# Side-chain swaps at an antibody interface with a T9SS sorting domain protein

The starting design is an antibody Fv that sits mainly through its heavy-chain loops on the strands and adjoining loops of its target, a T9SS type A sorting domain-containing protein from Ignavibacteria. All structures and binding effects here are computed, and only experiments could confirm them.

Target sequence, possibly a single domain: MNFRYITDTLLIAQQIFVQGETNIINEVKGSTEIYSYSLSQNYPNPFNSSTTINFSVHKESDVNLSIYNLLGELISTLVNEQKKPGHYEYEFNASDLSSGIYLYSIKAGSFMKIKKMVLLR

Starting design: VH: EVQLVESGGGLVQPGGSLRLSCAASGFKLGVLWIHWVRQAPGKGLEWVASINPSYSTTSYADSVKGRFTISADTSKNTAYLQMNSLRAEDTAVYYCARQNVGENYDDVYALLGYWGQGTLVTVSS VL: DIQMTQSPSSLSASVGDRVTITCRASQSVDDDYFAWYQQKPGKAPKLLIYSATNLQSGVPSRFSGSRSGTDFTLTISSLQPEDFATYYCQQGDEDMVLTFGQGTKVELK

The two are predicted to dock like this:
Amino acid sequence: MNFRYITDTLLIAQQIFVQGETNIINEVKGSTEIYSYSLSQNYPNPFNSSTTINFSVHKESDVNLSIYNLLGELISTLVNEQKKPGHYEYEFNASDLSSGIYLYSIKAGSFMKIKKMVLLR
Amino acid sequence: EVQLVESGGGLVQPGGSLRLSCAASGFKLGVLWIHWVRQAPGKGLEWVASINPSYSTTSYADSVKGRFTISADTSKNTAYLQMNSLRAEDTAVYYCARQNVGENYDDVYALLGYWGQGTLVTVSS
Amino acid sequence: DIQMTQSPSSLSASVGDRVTITCRASQSVDDDYFAWYQQKPGKAPKLLIYSATNLQSGVPSRFSGSRSGTDFTLTISSLQPEDFATYYCQQGDEDMVLTFGQGTKVELK
Repeated sequence: MNFRYITDTLLIAQQIFVQGETNIINEVKGSTEIYSYSLSQNYPNPFNSSTTINFSVHKESDVNLSIYNLLGELISTLVNEQKKPGHYEYEFNASDLSSGIYLYSIKAGSFMKIKKMVLLR
Repeated sequence: EVQLVESGGGLVQPGGSLRLSCAASGFKLGVLWIHWVRQAPGKGLEWVASINPSYSTTSYADSVKGRFTISADTSKNTAYLQMNSLRAEDTAVYYCARQNVGENYDDVYALLGYWGQGTLVTVSS
Repeated sequence: DIQMTQSPSSLSASVGDRVTITCRASQSVDDDYFAWYQQKPGKAPKLLIYSATNLQSGVPSRFSGSRSGTDFTLTISSLQPEDFATYYCQQGDEDMVLTFGQGTKVELK
């Protein structure tokens, strides 16, 4: 509920976001007050060839974001690096994959979450 | 089809050790959590330990911390429970279970969707 | 640590009865990982309800789950002969620390 209040005090920094550095500005913004750990549902879902996965990091953490099929086989690793506090967005390209259910999983420090996504060709 | 088969149970004296195995088939050990749950004769279910094989992240019930170690060997597609310093109260049927995955979006929240048949551990003088 | 207290510990009921089992959490817990299980003698538990209210595939619609505050409820709307069993609730969290209730045995009257 205090997001508007915090946004008002940082308004000038947020207006720069639109100029093409939007994700970077969100990433350097006050880390302890705005971001928590999260993994969002991909969108679009279902998807045809590509989809976007969003996550947030509360404290600087080693982050792994990986894709698996239902048999548990690793399909792709989208992130395997340290991330500063912020909001992150990654595209997953599934052009070479069969229609079906896939799993995506994040580990960011001690935060872990798994979600499903549906590829429809 | 997903199957979990426990083995390694038996009779052991107090202070002894046993290693239980949970052989998985129909899927690869990976990002889905594997759990050990035990049930003493005539008693309820008690969670023991959990592992995420991909991250090697573990959690333990307070009653077993420092004595039990959960692990996974992905090359053998098998999870393990190493039980040391066994006590009479550790006597139970030990089940392994896996996190669910199915057709519904929310199925991954079902932590114990697949169960093995159990293996009996008896700790007695 | 979170404790889950089931009530009653046991009950006797007839085929056709409406059965209600309650599981109370000692503090607020996330619905996402809350589940109900059925166990018959000599068998492994079977998942009935996940995420507090979602019916597992293949489970009859006479089973339902609900929540009010820290009280979670399993209801069997019309008890069938195959429903005589022991029922367990379970909570979990993102750290994969799980807790079961002590169980509720449903017996034929």

Numbering runs sequentially along each chain. In heavy-chain CDR-H1, Val31 and Leu32 cover target Tyr68, Leu103, Ser105 and Ile114. Heavy-chain Trp33, Tyr55 and Thr57 gather around target Met112, while the CDR-H3 backbone hydrogen-bonds to target Lys116. Light-chain Glu94 forms a salt bridge with target Lys113.

Each mutant is built from, and compared with, the best design so far, called the parent sequence.

## Heavy-chain p.Thr57Val

Thr57 in CDR-H2 rests against target Met112. With valine there, the modelled interaction gets stronger, and the swap enters the parent sequence. Valine keeps the contact while trading a hydroxyl for a methyl group, which probably suits the nonpolar methionine better.

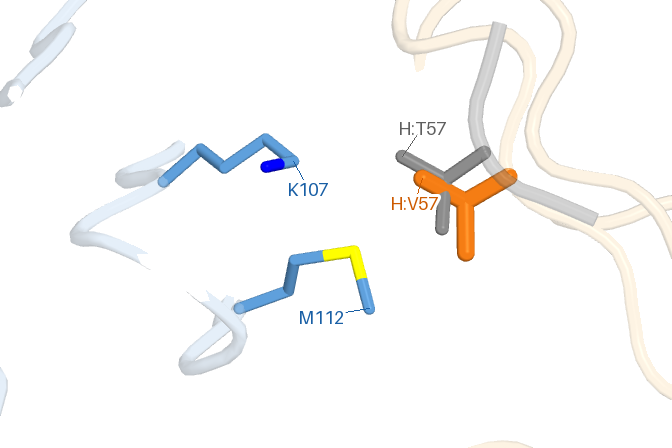
Heavy-chain p.Thr57Val, with the old side chain gray, the new one orange, and target Lys107 and Met112 blue. Throughout, dashed lines are the polar contacts of just the one model drawn; the text follows the consensus of the predictions, so the two can differ.

## Heavy-chain p.Tyr55Asn

Tyr55 hydrogen-bonds to target Ser105 and lies against Lys107 and Met112. The asparagine mutant is far less likely to bind, by the model, and is discarded. Asparagine loses the hydrogen bond and only grazes the other two target residues, apparently too short to span the gap.

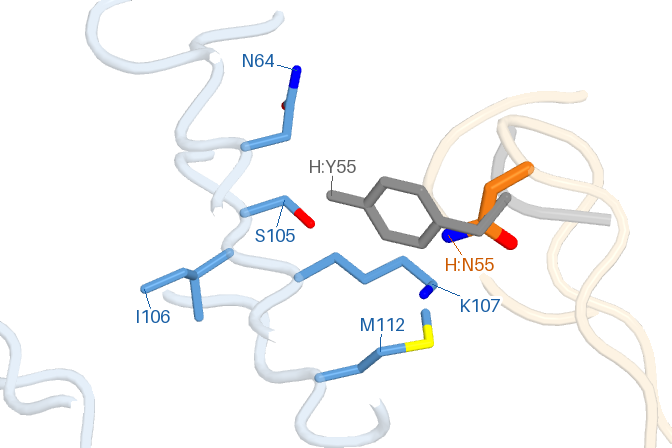
Heavy-chain p.Tyr55Asn beside target Ser105, Lys107 and Met112.

## Heavy-chain p.Glu103Tyr and light-chain p.Glu94Asp

Heavy-chain Glu103 brushes target Lys116, while light-chain Glu94 contacts target Phe111 and pairs with Lys113. The modelled interaction is essentially unchanged, so the parent sequence stands. Tyr103 reaches target Ile101 and Asp94 keeps the salt bridge, but packing against target Phe111, Val118 and Lys116 is lost. Gains and losses may cancel.

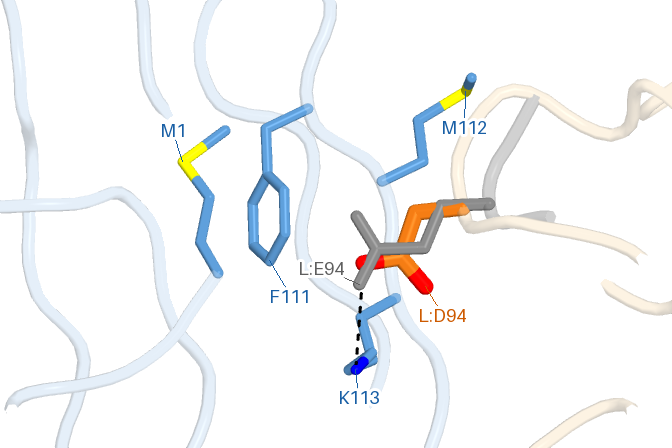
Light-chain p.Glu94Asp near target Phe111 and Lys113.

## Heavy-chain p.Tyr105Val with light-chain p.Tyr33Glu and p.Thr53Ser

In the parent sequence, heavy-chain Tyr105 rests on target Val118. Light-chain Tyr33 skims target Lys113, and light-chain Thr53 has no stable partner. By the model, this mutant is about as likely to bind, and it is set aside. None of the new residues holds a contact and some contacts elsewhere lapse, suggesting that the replaced side chains contribute little.

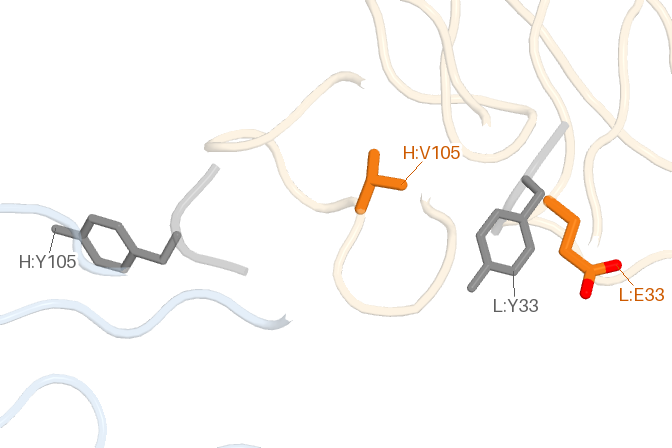
Heavy-chain p.Tyr105Val and light-chain p.Tyr33Glu, with the old binder overlaid on the new pose and no target residue near enough to draw.

## Heavy-chain p.Tyr105Phe

This swap removes only the hydroxyl from the ring touching target Val118. The modelled interaction holds level, and tyrosine stays. Phenylalanine makes the same contact, so the hydroxyl appears dispensable.

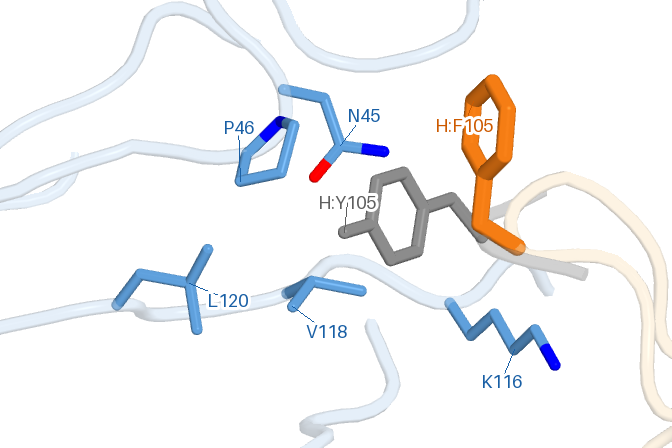
Heavy-chain p.Tyr105Phe near target Asn45, Lys116 and Val118.

## Heavy-chain p.Gly30Ser and p.Asp106Asn with light-chain p.Val29Ile

Heavy-chain Asp106 just reaches target Gln41, while heavy-chain Gly30 and light-chain Val29 make no lasting contact. The triple mutant is more likely to bind, by the model, and becomes the parent sequence.

Ser30 settles against target Tyr68 and Gly72, hydrogen-bonding to the glycine backbone. Asn106 contacts target Gln41 and pairs backbone to backbone with Lys116, around which the CDR-H3 hydrogen bonds rearrange. Ile29 remains unengaged. The heavy-chain swaps are thus the likelier contributors, although neither is isolated.

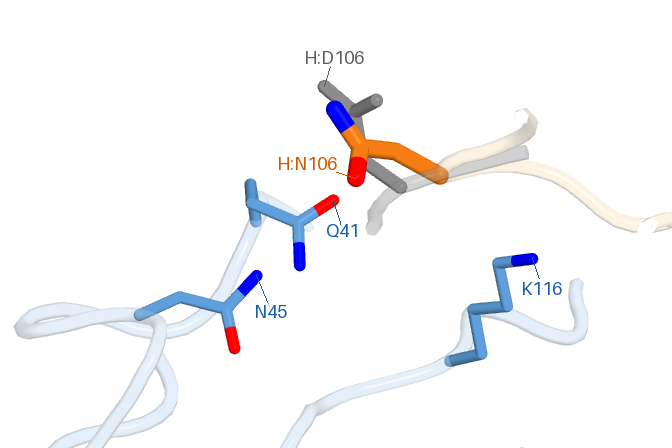
Heavy-chain p.Asp106Asn with target Gln41, Asn45 and Lys116.

## Heavy-chain p.Tyr55Trp

Tyr55 now lies against target Asn64 and Lys107 and still bonds to Ser105. Tryptophan leaves the modelled interaction much as it is and is not adopted. Its larger ring lacks that hydrogen bond but covers target Asn64, Lys107 and Met112, so broader packing may compensate.

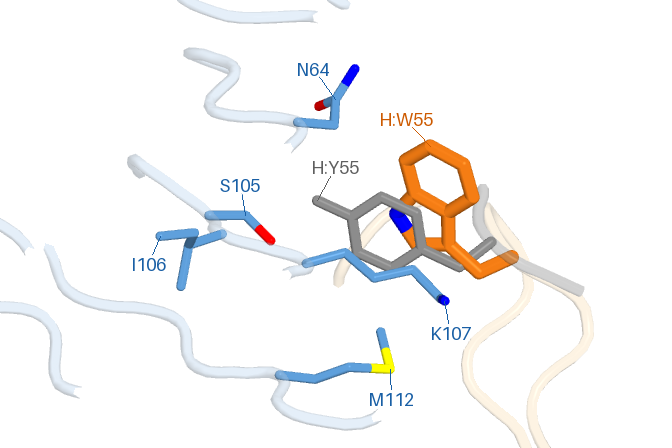
Heavy-chain p.Tyr55Trp beside target Asn64, Lys107 and Met112.

## Heavy-chain p.Tyr55Ile

Isoleucine replaces the same tyrosine, the partner of target Asn64, Ser105 and Lys107. The modelled interaction gets much weaker, and the swap is dropped. No reliable pose emerges from which to read new contacts, though a short, branched side chain plausibly lacks the necessary reach.

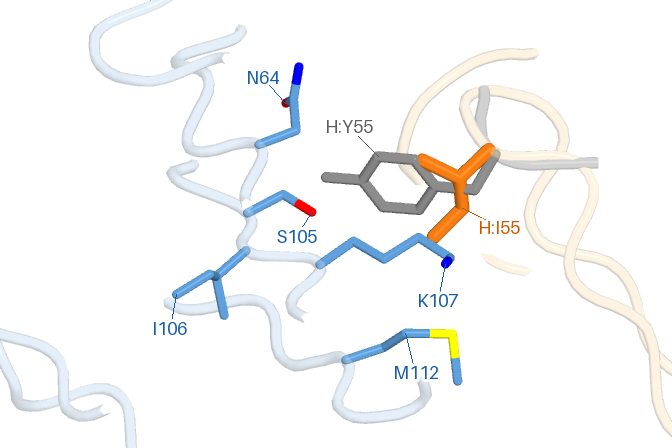
Heavy-chain p.Tyr55Ile with target Asn64, Ser105 and Lys107.

## Heavy-chain p.Ser30Met and p.Asn106Asp

Ser30 engages target Tyr68 and Gly72, and Asn106 engages target Gln41 and Lys116. By the model, replacing both makes binding far less likely, so the parent sequence remains. Met30 makes only glancing contacts and has no hydroxyl to offer target Gly72. Asp106 disengages, and its neighbours lose contacts with target Lys115 and Lys116. Loosening two loops at once may explain the size of the loss.

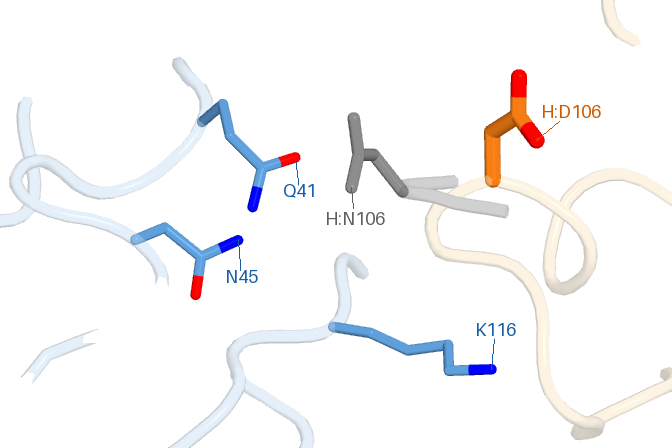
Heavy-chain p.Asn106Asp near target Gln41, Asn45 and Lys116.

## Heavy-chain p.Gly102Pro and light-chain p.Met96Gln

Heavy-chain Gly102 bonds through its backbone to target Lys116, while light-chain Met96 has no stable target contact. The modelled interaction gets stronger, and both swaps are carried forward.

Pro102 preserves the bond and Gln96 stays unengaged. Elsewhere, heavy-chain Tyr55 gains a hydrogen bond to target Asn64, and heavy-chain Ser30 loses its packing against target Gly72. Proline may stiffen CDR-H3 in a suitable shape, but the effects of the two swaps cannot be separated.

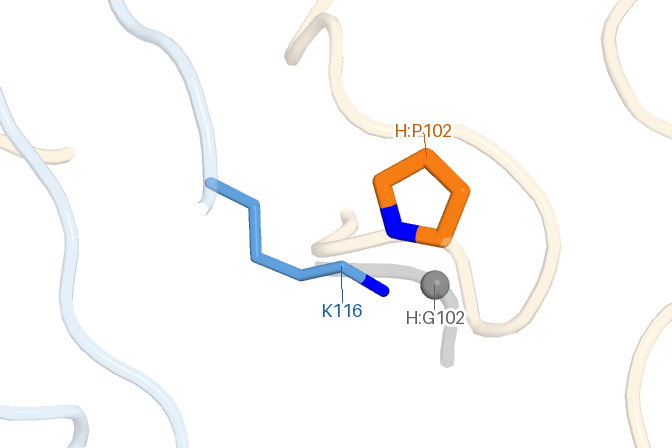
Heavy-chain p.Gly102Pro beside target Lys116.

## Heavy-chain p.Asn106Glu and light-chain p.Tyr33Glu

Heavy-chain Asn106 now hydrogen-bonds to both target Gln41 and the Lys116 backbone, whereas light-chain Tyr33 holds no contact. This mutant is less likely to bind, by the model, and is not kept. Glu106 still touches target Gln41 but loses both bonds, and Glu33 finds no partner. The longer, charged residue at 106 is the more plausible cause.

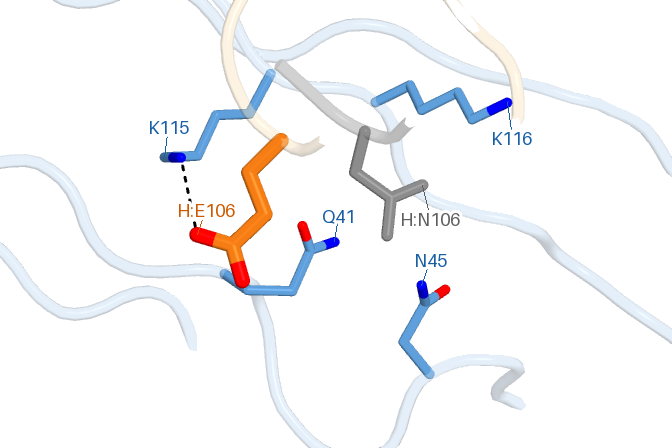
Heavy-chain p.Asn106Glu with target Gln41, Lys115 and Lys116.

## Heavy-chain p.Leu32Val

Leu32 makes a hydrophobic contact with target Leu103. On shortening it to valine, the modelled interaction gets weaker, so leucine is retained. Valine scarcely reaches target Leu103 and Ile114, and heavy-chain Val101 loses target Leu70, suggesting an underfilled nonpolar patch.

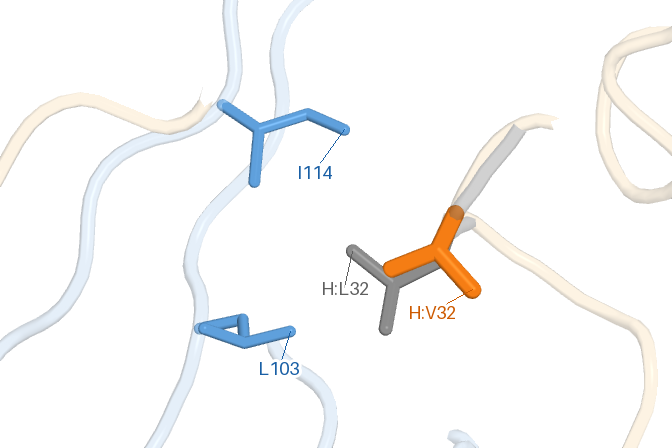
Heavy-chain p.Leu32Val near target Leu103 and Ile114.

## Heavy-chain p.Lys28Tyr and p.Tyr55Arg

Lys28 pairs backbone to backbone with target Leu71 and touches Gly72. Tyr55 bonds to target Asn64 and Ser105 and lies along Lys107. Binding is about equally likely, by the model, and neither swap is adopted. Tyr28 keeps the backbone bond and spreads over target Leu71 to Glu73. Arg55 bonds to the same partners as tyrosine and also reaches target Met112, suggesting that length matters more here than aromaticity.

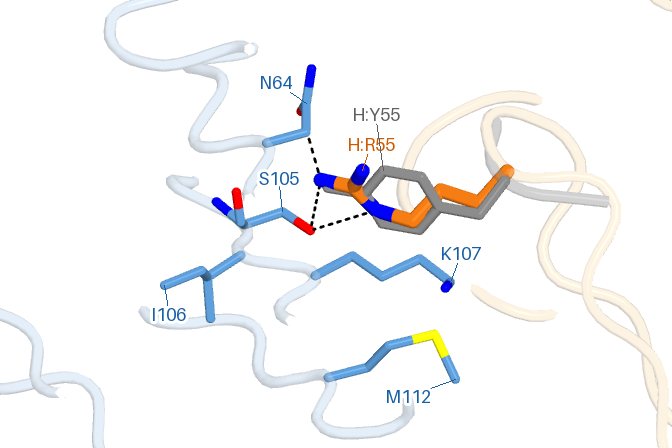
Heavy-chain p.Tyr55Arg with target Asn64, Ser105, Lys107 and Met112.

## Heavy-chain p.Pro102Asp and p.Asn106Leu

Both original residues bond through their backbones to target Lys116, and Asn106 also bonds to target Gln41. The modelled interaction gets weaker, leaving the parent sequence in place. The backbone bonds survive, but leucine cannot hydrogen-bond to Gln41, and CDR-H2 loses bonds to target Asn64 and Tyr68. Lost polar contacts, lost proline rigidity or both could be responsible.

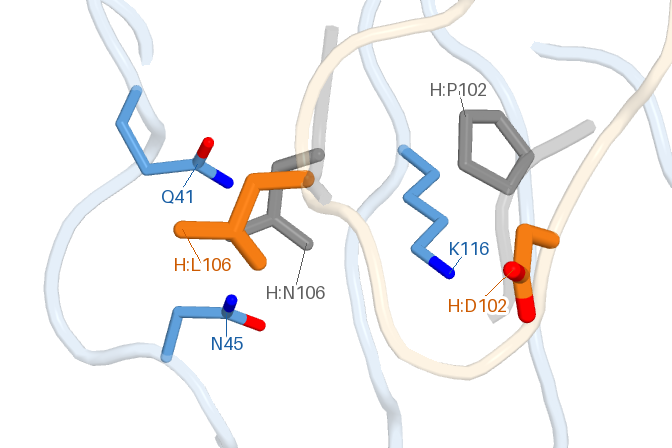
Heavy-chain p.Asn106Leu and p.Pro102Asp near target Gln41, Asn45 and Lys116.

## Heavy-chain p.Lys28Thr and p.Ser30Gly

Lys28 contacts target Leu71 and Gly72, while Ser30 touches target Tyr68 and bonds to the Gly72 backbone. The mutant is less likely to bind, by the model, and is discarded. Thr28 retains only the backbone bond, Gly30 has no stable contact, and CDR-H2 also loses contacts. The result is consistent with a useful role for the serine, though the swap at 28 may share the blame.

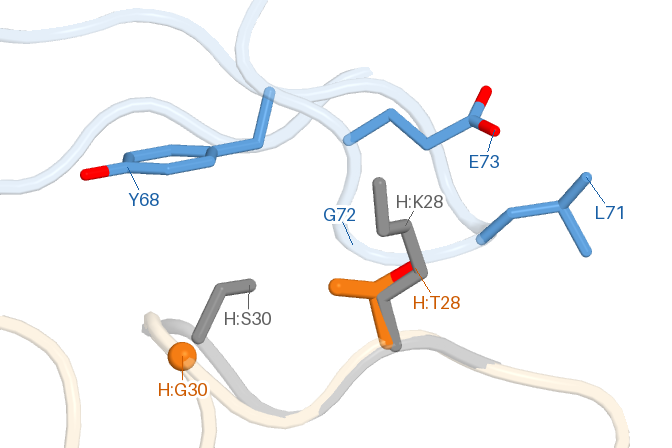
Heavy-chain p.Lys28Thr and p.Ser30Gly with target Tyr68, Leu71, Gly72 and Glu73.

## The resulting design and the target's preferences

The best design carries heavy-chain p.Gly30Ser, p.Thr57Val, p.Gly102Pro and p.Asp106Asn with light-chain p.Val29Ile and p.Met96Gln. By the model, it is far more likely to bind than the starting design, and its interface is predicted with confidence.

Final design: VH: EVQLVESGGGLVQPGGSLRLSCAASGFKLSVLWIHWVRQAPGKGLEWVASINPSYSVTSYADSVKGRFTISADTSKNTAYLQMNSLRAEDTAVYYCARQNVPENYNDVYALLGYWGQGTLVTVSS VL: DIQMTQSPSSLSASVGDRVTITCRASQSIDDDYFAWYQQKPGKAPKLLIYSATNLQSGVPSRFSGSRSGTDFTLTISSLQPEDFATYYCQQGDEDQVLTFGQGTKVELK

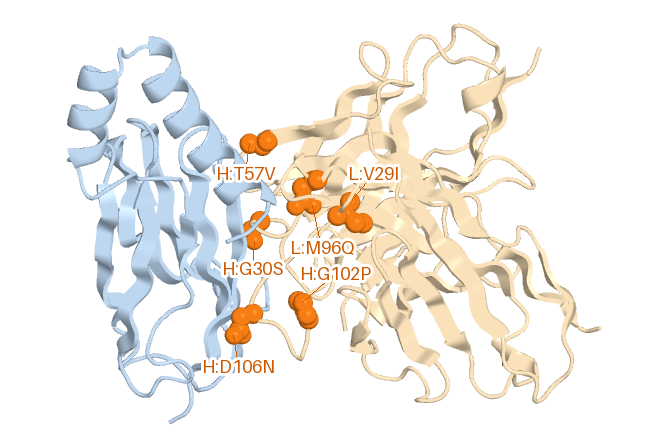
The final complex, with the target pale blue, the binder pale orange, and side chains that differ from the start as orange spheres.

The predictions favor an interface carried by all three heavy-chain loops. Single swaps give the clearest guidance: leucine at heavy-chain 32 against target Leu103, nonpolar valine at 57 against target Met112, and a large side chain at 55 reaching target Asn64 and Lys107. Tyrosine and tryptophan both serve at 55, as does arginine in a double mutant.

Combined swaps point less firmly to a small hydrogen-bond donor at heavy-chain 30 for target Gly72, a neutral amide at 106 for target Gln41, and proline at 102 within a loop whose backbone holds target Lys116. Heavy-chain 103 and 105 appear tolerant, and either acidic residue at light-chain 94 pairs with target Lys113.

In the heavy chain, the predictions disfavor shortening 32 or 55 and, more tentatively, methionine or glycine at 30 and acidic residues or leucine at 106.